# Design review: a minibinder against an archaeal PRC-barrel protein

The binder covered a surface of exposed strand edges, an adjoining loop and hydrophobic side chains on its target, a PRC-barrel domain-containing protein from Archaea. Every structure and binding outcome described here was computed rather than measured.

Target sequence: MNVMAIFARELIGKDVVDSHNETLGKMTDIVFDVQSGSITTIIVTLEGDLNPNMLPWDGEDGKVMIPVDDVSRFSKKIHLNK

Starting binder, 76 residues: SQKELVEMLLKMSKEEIKELFKKAAKADPGGVFIVAVKVNGKLKMLAVNPSMTDEQFENIAENFKELLEEYKKENQ

In silico complex, binder last:
Amino acid sequence: MNVMAIFARELIGKDVVDSHNETLGKMTDIVFDVQSGSITTIIVTLEGDLNPNMLPWDGEDGKVMIPVDDVSRFSKKIHLNK
Amino acid sequence: SQKELVEMLLKMSKEEIKELFKKAAKADPGGVFIVAVKVNGKLKMLAVNPSMTDEQFENIAENFKELLEEYKKENQ
Repeated sequence: MNVMAIFARELIGKDVVDSHNETLGKMTDIVFDVQSGSITTIIVTLEGDLNPNMLPWDGEDGKVMIPVDDVSRFSKKIHLNK
Repeated sequence: SQKELVEMLLKMSKEEIKELFKKAAKADPGGVFIVAVKVNGKLKMLAVNPSMTDEQFENIAENFKELLEEYKKENQ
């Protein structure tokens, strides 16, 4: 699917998986530019023993900020390029 | 088809797309409506909020059309 539409509440709570199909956590928020509407960042709350220091993205308090450019596609899960 | 949908949307004026987005955003009053277009292997996503100003809706409609034009060029 190359053009799609979805409500943000349908994405909140979806599992986020890396390029090796390993679960990082759940998407809990988005960041967007109010002037352009462009979504810039998704916020992922990490699962298990993961912390931001183990991952290539900035983060704190058990969360990482993942640029939307690193998001590959949506399905039942949110898939990353990395 | 996706191509027929894109062609239909590109024929719509910015005002028509703006009104479409306003209606879609109001379908879930507490929610954010997201439109996404995949261009150059990257997912471009726009957030549409029912509380946005008319100017913000206009900017989003314009950005959406620009993304669709890029999609069309890529798939020529």

In the starting model, the binder's first strand formed backbone hydrogen bonds with target Asn2, Met4, Ile6 and Ala8. Its second strand paired with target Gly37 and Ile39, and its third helix lay along the target loop from Val34 to Gly37. Each round made a substitution in the working design, meaning the best binder up to that point.

## 1. Tryptophan in place of Val37

With tryptophan in place of binder Val37, the prediction left the starting design as by far the better binder. Valine, on the first strand, had rested against target Val3, whereas the variant could not be placed reliably on the target. The bulky indole may have disrupted the strand pairing on either side of it.

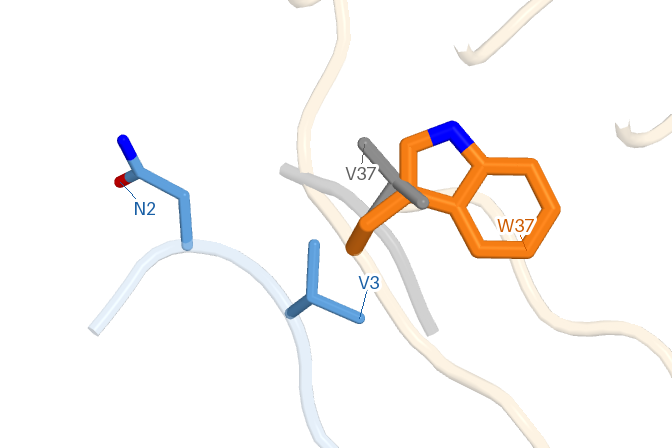
Tryptophan (orange) in place of binder Val37 (gray), with target Asn2 and Val3 in blue. The close-ups each come from a single predicted structure, whose polar contacts are dashed; the text counts only contacts that most of the models share.

## 2. Arginine in place of Gln56

The variant with arginine in place of binder Gln56 was expected to bind less tightly than the working design. Glutamine, on the third helix, had hydrogen-bonded to the backbone of target Val34. No dependable pose emerged with arginine, so a poor fit between its long, charged side chain and the loop remained an inference.

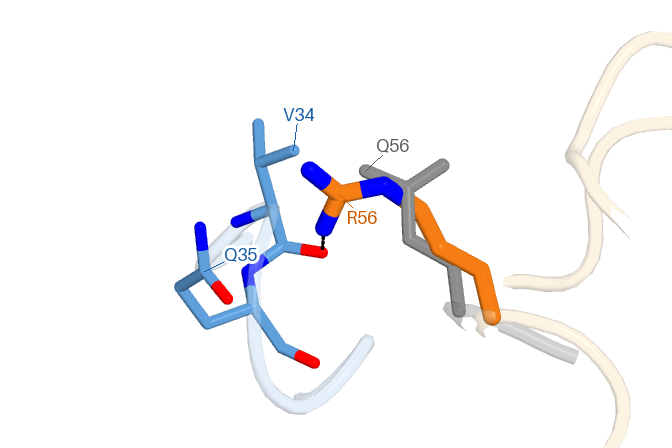
Arginine in place of binder Gln56, with target Val34 and Gln35.

## 3. Histidine in place of Asn59

Predicted binding worsened with histidine in place of binder Asn59. One turn further along the third helix, asparagine had hydrogen-bonded to the backbone of target Gln35. The variant's position on the target was uncertain, but a rigid ring may have been unable to reproduce the small amide's bonding geometry.

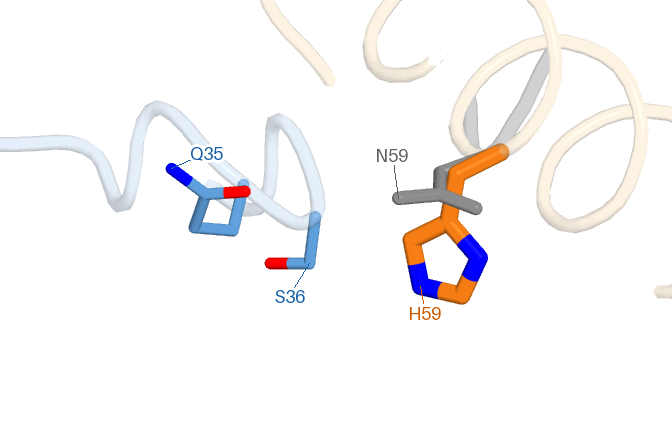
Histidine in place of binder Asn59, with target Gln35 and Ser36.

## 4. Tryptophan in place of Ala47

With tryptophan in place of binder Ala47, the working design was roughly matched in predicted binding, and alanine stayed. On the second strand, alanine had touched target Phe32 and Ile39 while bonding backbone to backbone with target Gly37. Tryptophan preserved all of this and also reached target Ala8 and Ile30.

Among other shifts, binder Lys44 gained a salt bridge to target Asp69, and binder Phe33 lost contact with target Ala5. The hydrophobic patch apparently had room for a large ring, although filling it brought no clear advantage.

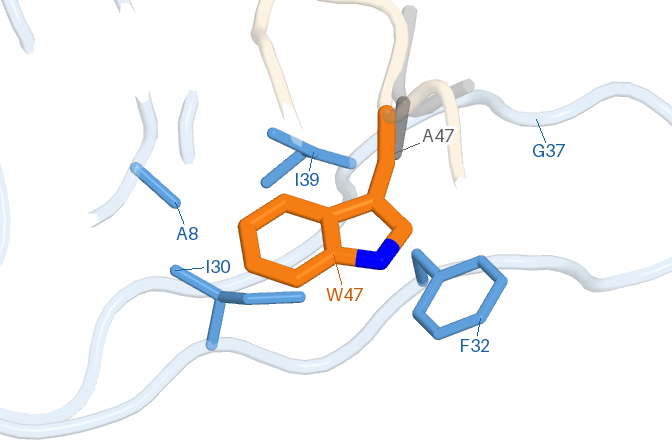
Tryptophan in place of binder Ala47, with target Ala8, Ile30, Phe32, Gly37 and Ile39.

## 5. Phenylalanine in place of Leu46

The variant carrying phenylalanine in place of binder Leu46 was predicted to bind far less tightly than the working design. Leucine, on the second strand, had lain against target Gly37 and Ser38, and the substitution left no trustworthy model of the complex. Because glycine has no side chain, packing here ran close to the target backbone, where a broad aromatic ring may have fitted poorly.

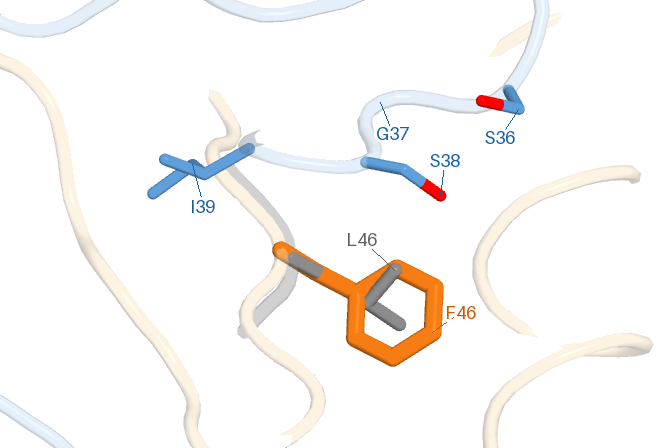
Phenylalanine in place of binder Leu46, with target Ser36, Gly37, Ser38 and Ile39.

## 6. Threonine in place of Asn49

Modelled binding improved with threonine in place of binder Asn49, and this variant became the working design. Asparagine, in a binder loop, had only grazed target Phe32, while threonine settled against it. Its methyl group probably offered the aromatic ring a better partner than a polar amide did. The gain came even though binder Gln56 lost its hydrogen bond to target Val34.

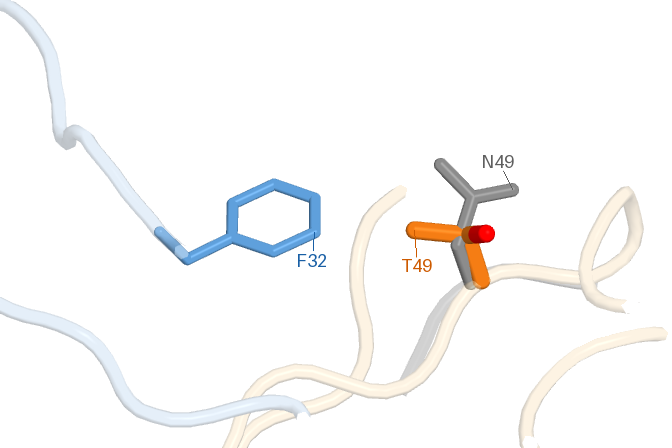
Threonine in place of binder Asn49, with target Phe32.

## 7. Glycine in place of Ala47

With glycine in place of binder Ala47, the variant about equalled the working design in computed binding and was not adopted. Alanine's contacts with target Phe32 and Ile39 disappeared, but the backbone bond to target Gly37 survived. Elsewhere, new contacts included binder Val32 with target Phe32, while binder Asn59 lost its bond to target Gln35. Taken with round 4, this suggested that the backbone mattered more than the side chain at binder position 47.

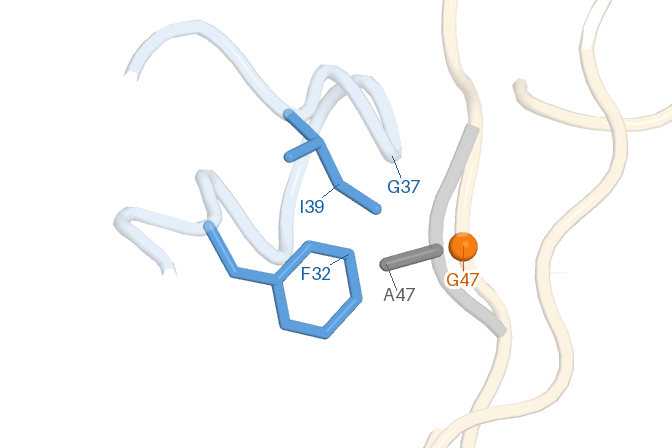
Glycine in place of binder Ala47, with target Phe32, Gly37 and Ile39.

## 8. Tryptophan in place of Ile60

The variant with tryptophan in place of binder Ile60 was expected to bind much more weakly than the working design. Both side chains met target Gly37 from the third helix, but binder Gln56 lost its packing against target Gln35. That small change hardly explained so large a drop. The indole may have crowded the space between the binder's helix and the target's loop.

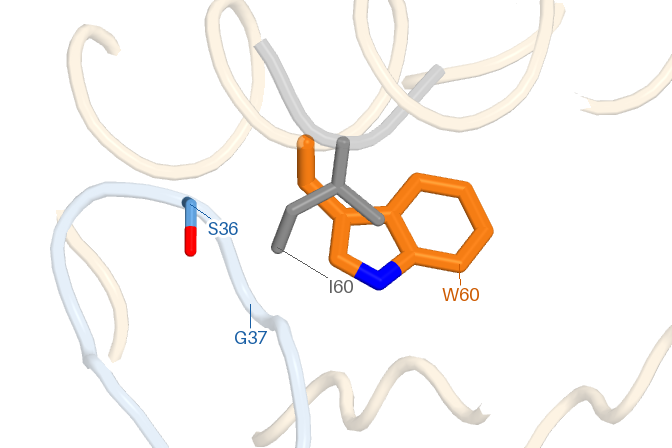
Tryptophan in place of binder Ile60, with target Ser36 and Gly37.

## 9. Tryptophan in place of Ala24

Predicted binding held about level with tryptophan in place of binder Ala24, so the working design was unchanged. Alanine, on the second helix, had scarcely reached target Phe7, and tryptophan lay against target Ala5 instead. Binder Leu5 and Val6 picked up contact with target Val3, but other packing lapsed, including that of binder Ile34 with target Ile6. The gains and losses may have cancelled out.

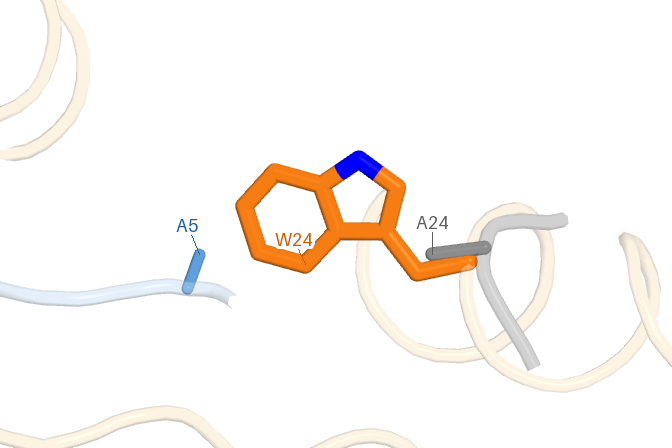
Tryptophan in place of binder Ala24, with target Ala5.

## 10. Valine in place of Leu46

With valine in place of binder Leu46, the working design remained much the stronger predicted binder. Valine still touched target Gly37, as leucine had. Further away, binder Gln2 lost its hydrogen bond and packing with target Val3, which binder Leu5 and Val6 now met, and binder Lys38 lost its packing with target Asn2. The shorter side chain may have altered how the whole binder sat.

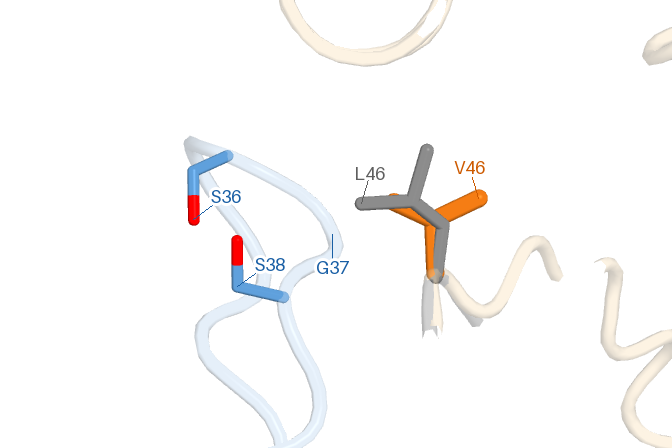
Valine in place of binder Leu46, with target Ser36, Gly37 and Ser38.

## 11. Methionine in place of Leu46

The variant with methionine in place of binder Leu46 was computed to bind less tightly than the working design. Contact with target Gly37 persisted, but binder Gln56 and Asn59 lost their respective packing and hydrogen bond with target Gln35, while some packing appeared near the target's N-terminus. Methionine cost less than phenylalanine or valine had, plausibly because a flexible chain of similar volume came closest to imitating leucine.

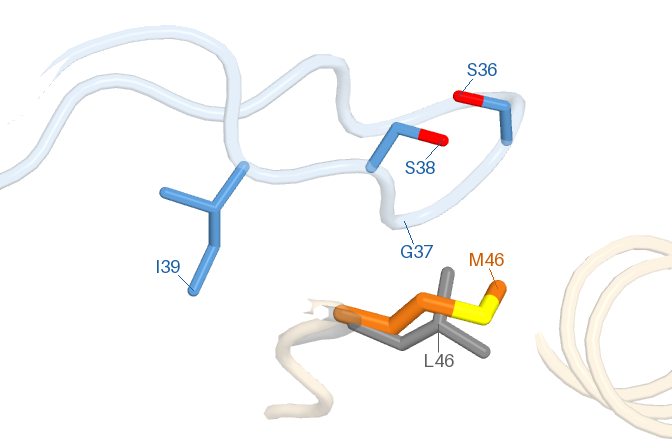
Methionine in place of binder Leu46, with target Ser36, Gly37, Ser38 and Ile39.

## 12. Phenylalanine in place of Val6

Modelled binding declined with phenylalanine in place of binder Val6. Valine, on the first helix, had only brushed target Val3, and the ring made fuller contact. However, binder Gln2 gave up its packing and hydrogen bond there and bonded to the backbone of target Ala5 instead. The ring seemed to have won its contact by displacing a useful neighbour.

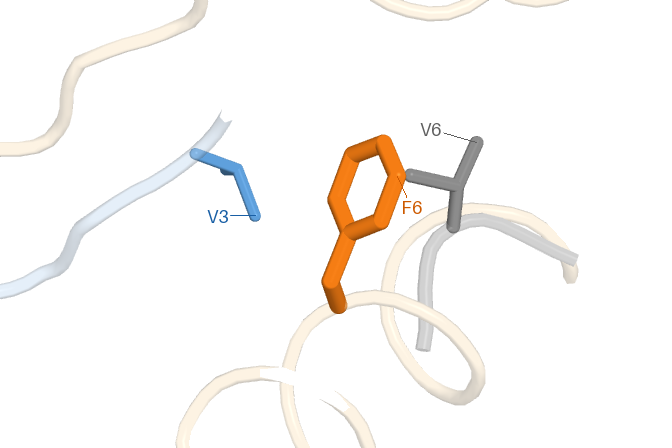
Phenylalanine in place of binder Val6, with target Val3 and the old binder overlaid on the new pose.

## 13. Leucine in place of Ile60

With leucine in place of binder Ile60, the working design was still predicted to be the better binder. Isoleucine had sat against target Gly37, whereas leucine only skimmed target Ser36 and Gly37. Since these side chains are isomers, the result pointed to shape, perhaps the position of the branch, rather than size.

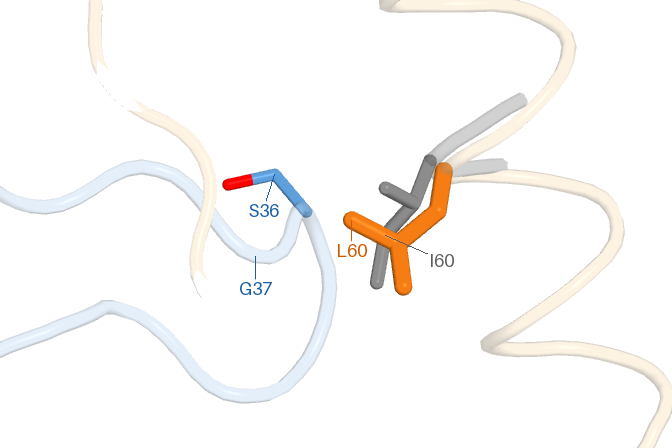
Leucine in place of binder Ile60, with target Ser36 and Gly37.

## 14. Valine in place of Ile60

The variant with valine in place of binder Ile60 was expected to bind more tightly than the working design, and it was carried forward with Thr49 retained. Like leucine, valine traded isoleucine's packing for glancing contact with target Ser36 and Gly37, so direct contact did not explain their opposite outcomes.

Binder Met52, however, gained contact with target Val34. Valine branches at the beta carbon as isoleucine does, but is smaller, and may have let the neighbouring surfaces settle together. That reading also fitted the setbacks with leucine and tryptophan, both larger and lacking that branch.

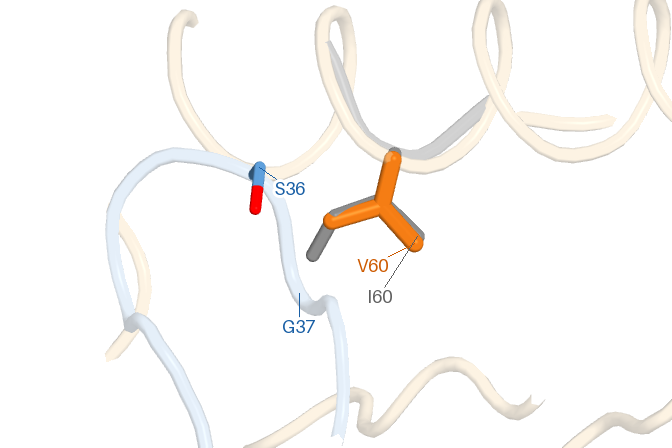
Valine in place of binder Ile60, with target Ser36 and Gly37.

## 15. Aspartate in place of Ser51

Computed binding stayed about the same with aspartate in place of binder Ser51, and serine was kept. Neither residue made a lasting contact with the target from this loop position, so the added charge probably faced solvent.

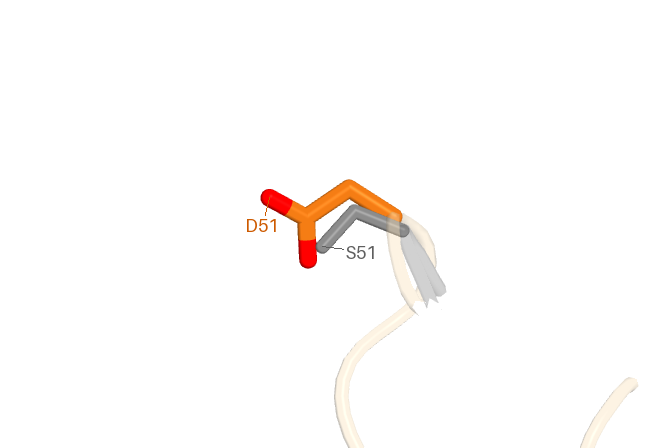
Aspartate in place of binder Ser51, with no target residue near enough to be drawn.

## 16. Phenylalanine in place of Met45

With phenylalanine in place of binder Met45, the working design stayed far ahead in predicted binding. Both second-strand residues paired with the backbone of target Ile39 and lay against target Ile39, Val68 and Phe74, and binder Leu43 even gained contact with target Arg73. The contacts therefore did not account for the loss. Flexible methionine may have followed the contours of this hydrophobic patch better than a rigid ring could.

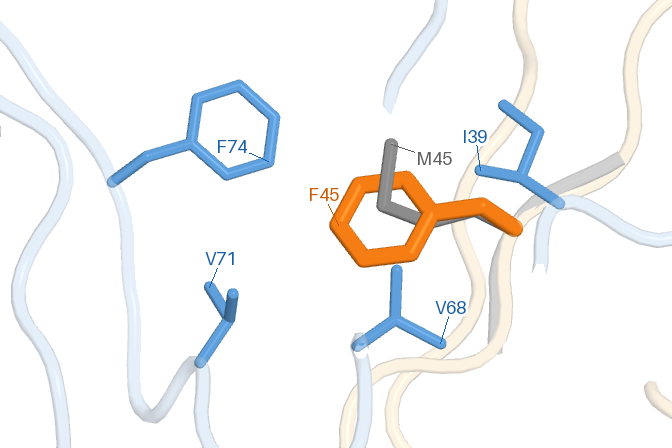
Phenylalanine in place of binder Met45, with target Ile39, Val68, Val71 and Phe74.

## 17. Glutamate in place of Lys42

The variant with glutamate in place of binder Lys42 was predicted to bind more weakly than the working design. Lysine, on the second strand, had made marginal contact with target Asp69. Glutamate had no persistent target contact, though binder Val35 gained one with target Ala5. Reversing the charge likely turned a loose attraction to the aspartate into repulsion.

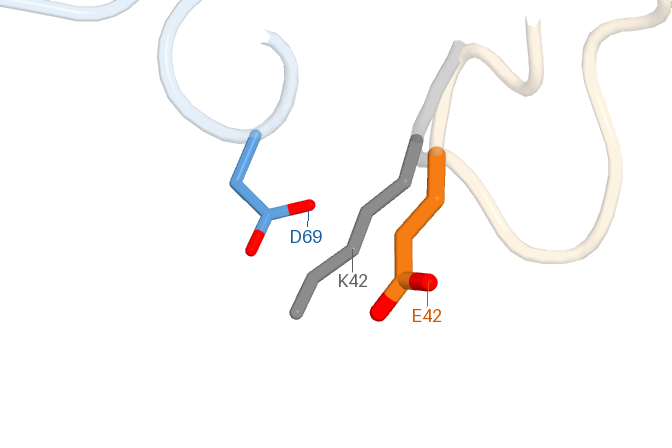
Glutamate in place of binder Lys42, with target Asp69.

## The resulting design

The best design overall carried threonine in place of Asn49 and valine in place of Ile60. It was predicted to bind far better than the starting design, and its interface was modelled with confidence.

Final binder sequence: SQKELVEMLLKMSKEEIKELFKKAAKADPGGVFIVAVKVNGKLKMLAVTPSMTDEQFENVAENFKELLEEYKKENQ

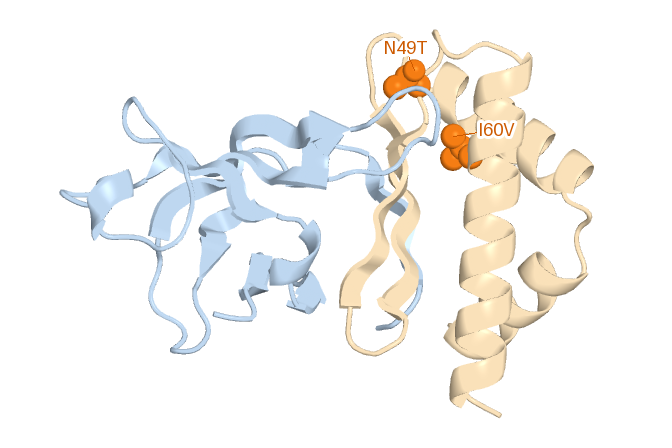
The whole final complex, with the target in pale blue, the binder in pale orange and the substituted Thr49 and Val60 side chains as orange spheres.

## What the target wanted from a binder

The predictions favored an interface built on backbone pairing, with binder Val32, Ile34, Ala36 and Lys38 along the target's N-terminal segment and binder Met45 and Ala47 along its loop. Around that core, binder Asp28 formed a salt bridge with target Arg9, and binder Gln2, Asn59 and Asn63 hydrogen-bonded to the target backbone.

Among the binder side chains tried, the models preferred flexible methionine at 45 against target Ile39, Val68 and Phe74, leucine at 46 over target Gly37, threonine at 49 against target Phe32, and small, beta-branched valine at 60. They also favored keeping the binder's amides at 56 and 59 and its positive charge at 42. Binder positions 24, 47 and 51 tolerated the substitutions tried without benefiting.

The predictions argued against aromatic bulk at binder positions 6, 37, 45, 46 and 60, against reshaping binder Leu46, and against a negative charge near target Asp69. On this surface they rewarded modest, well-fitted side chains over larger ones that simply touched more of the target.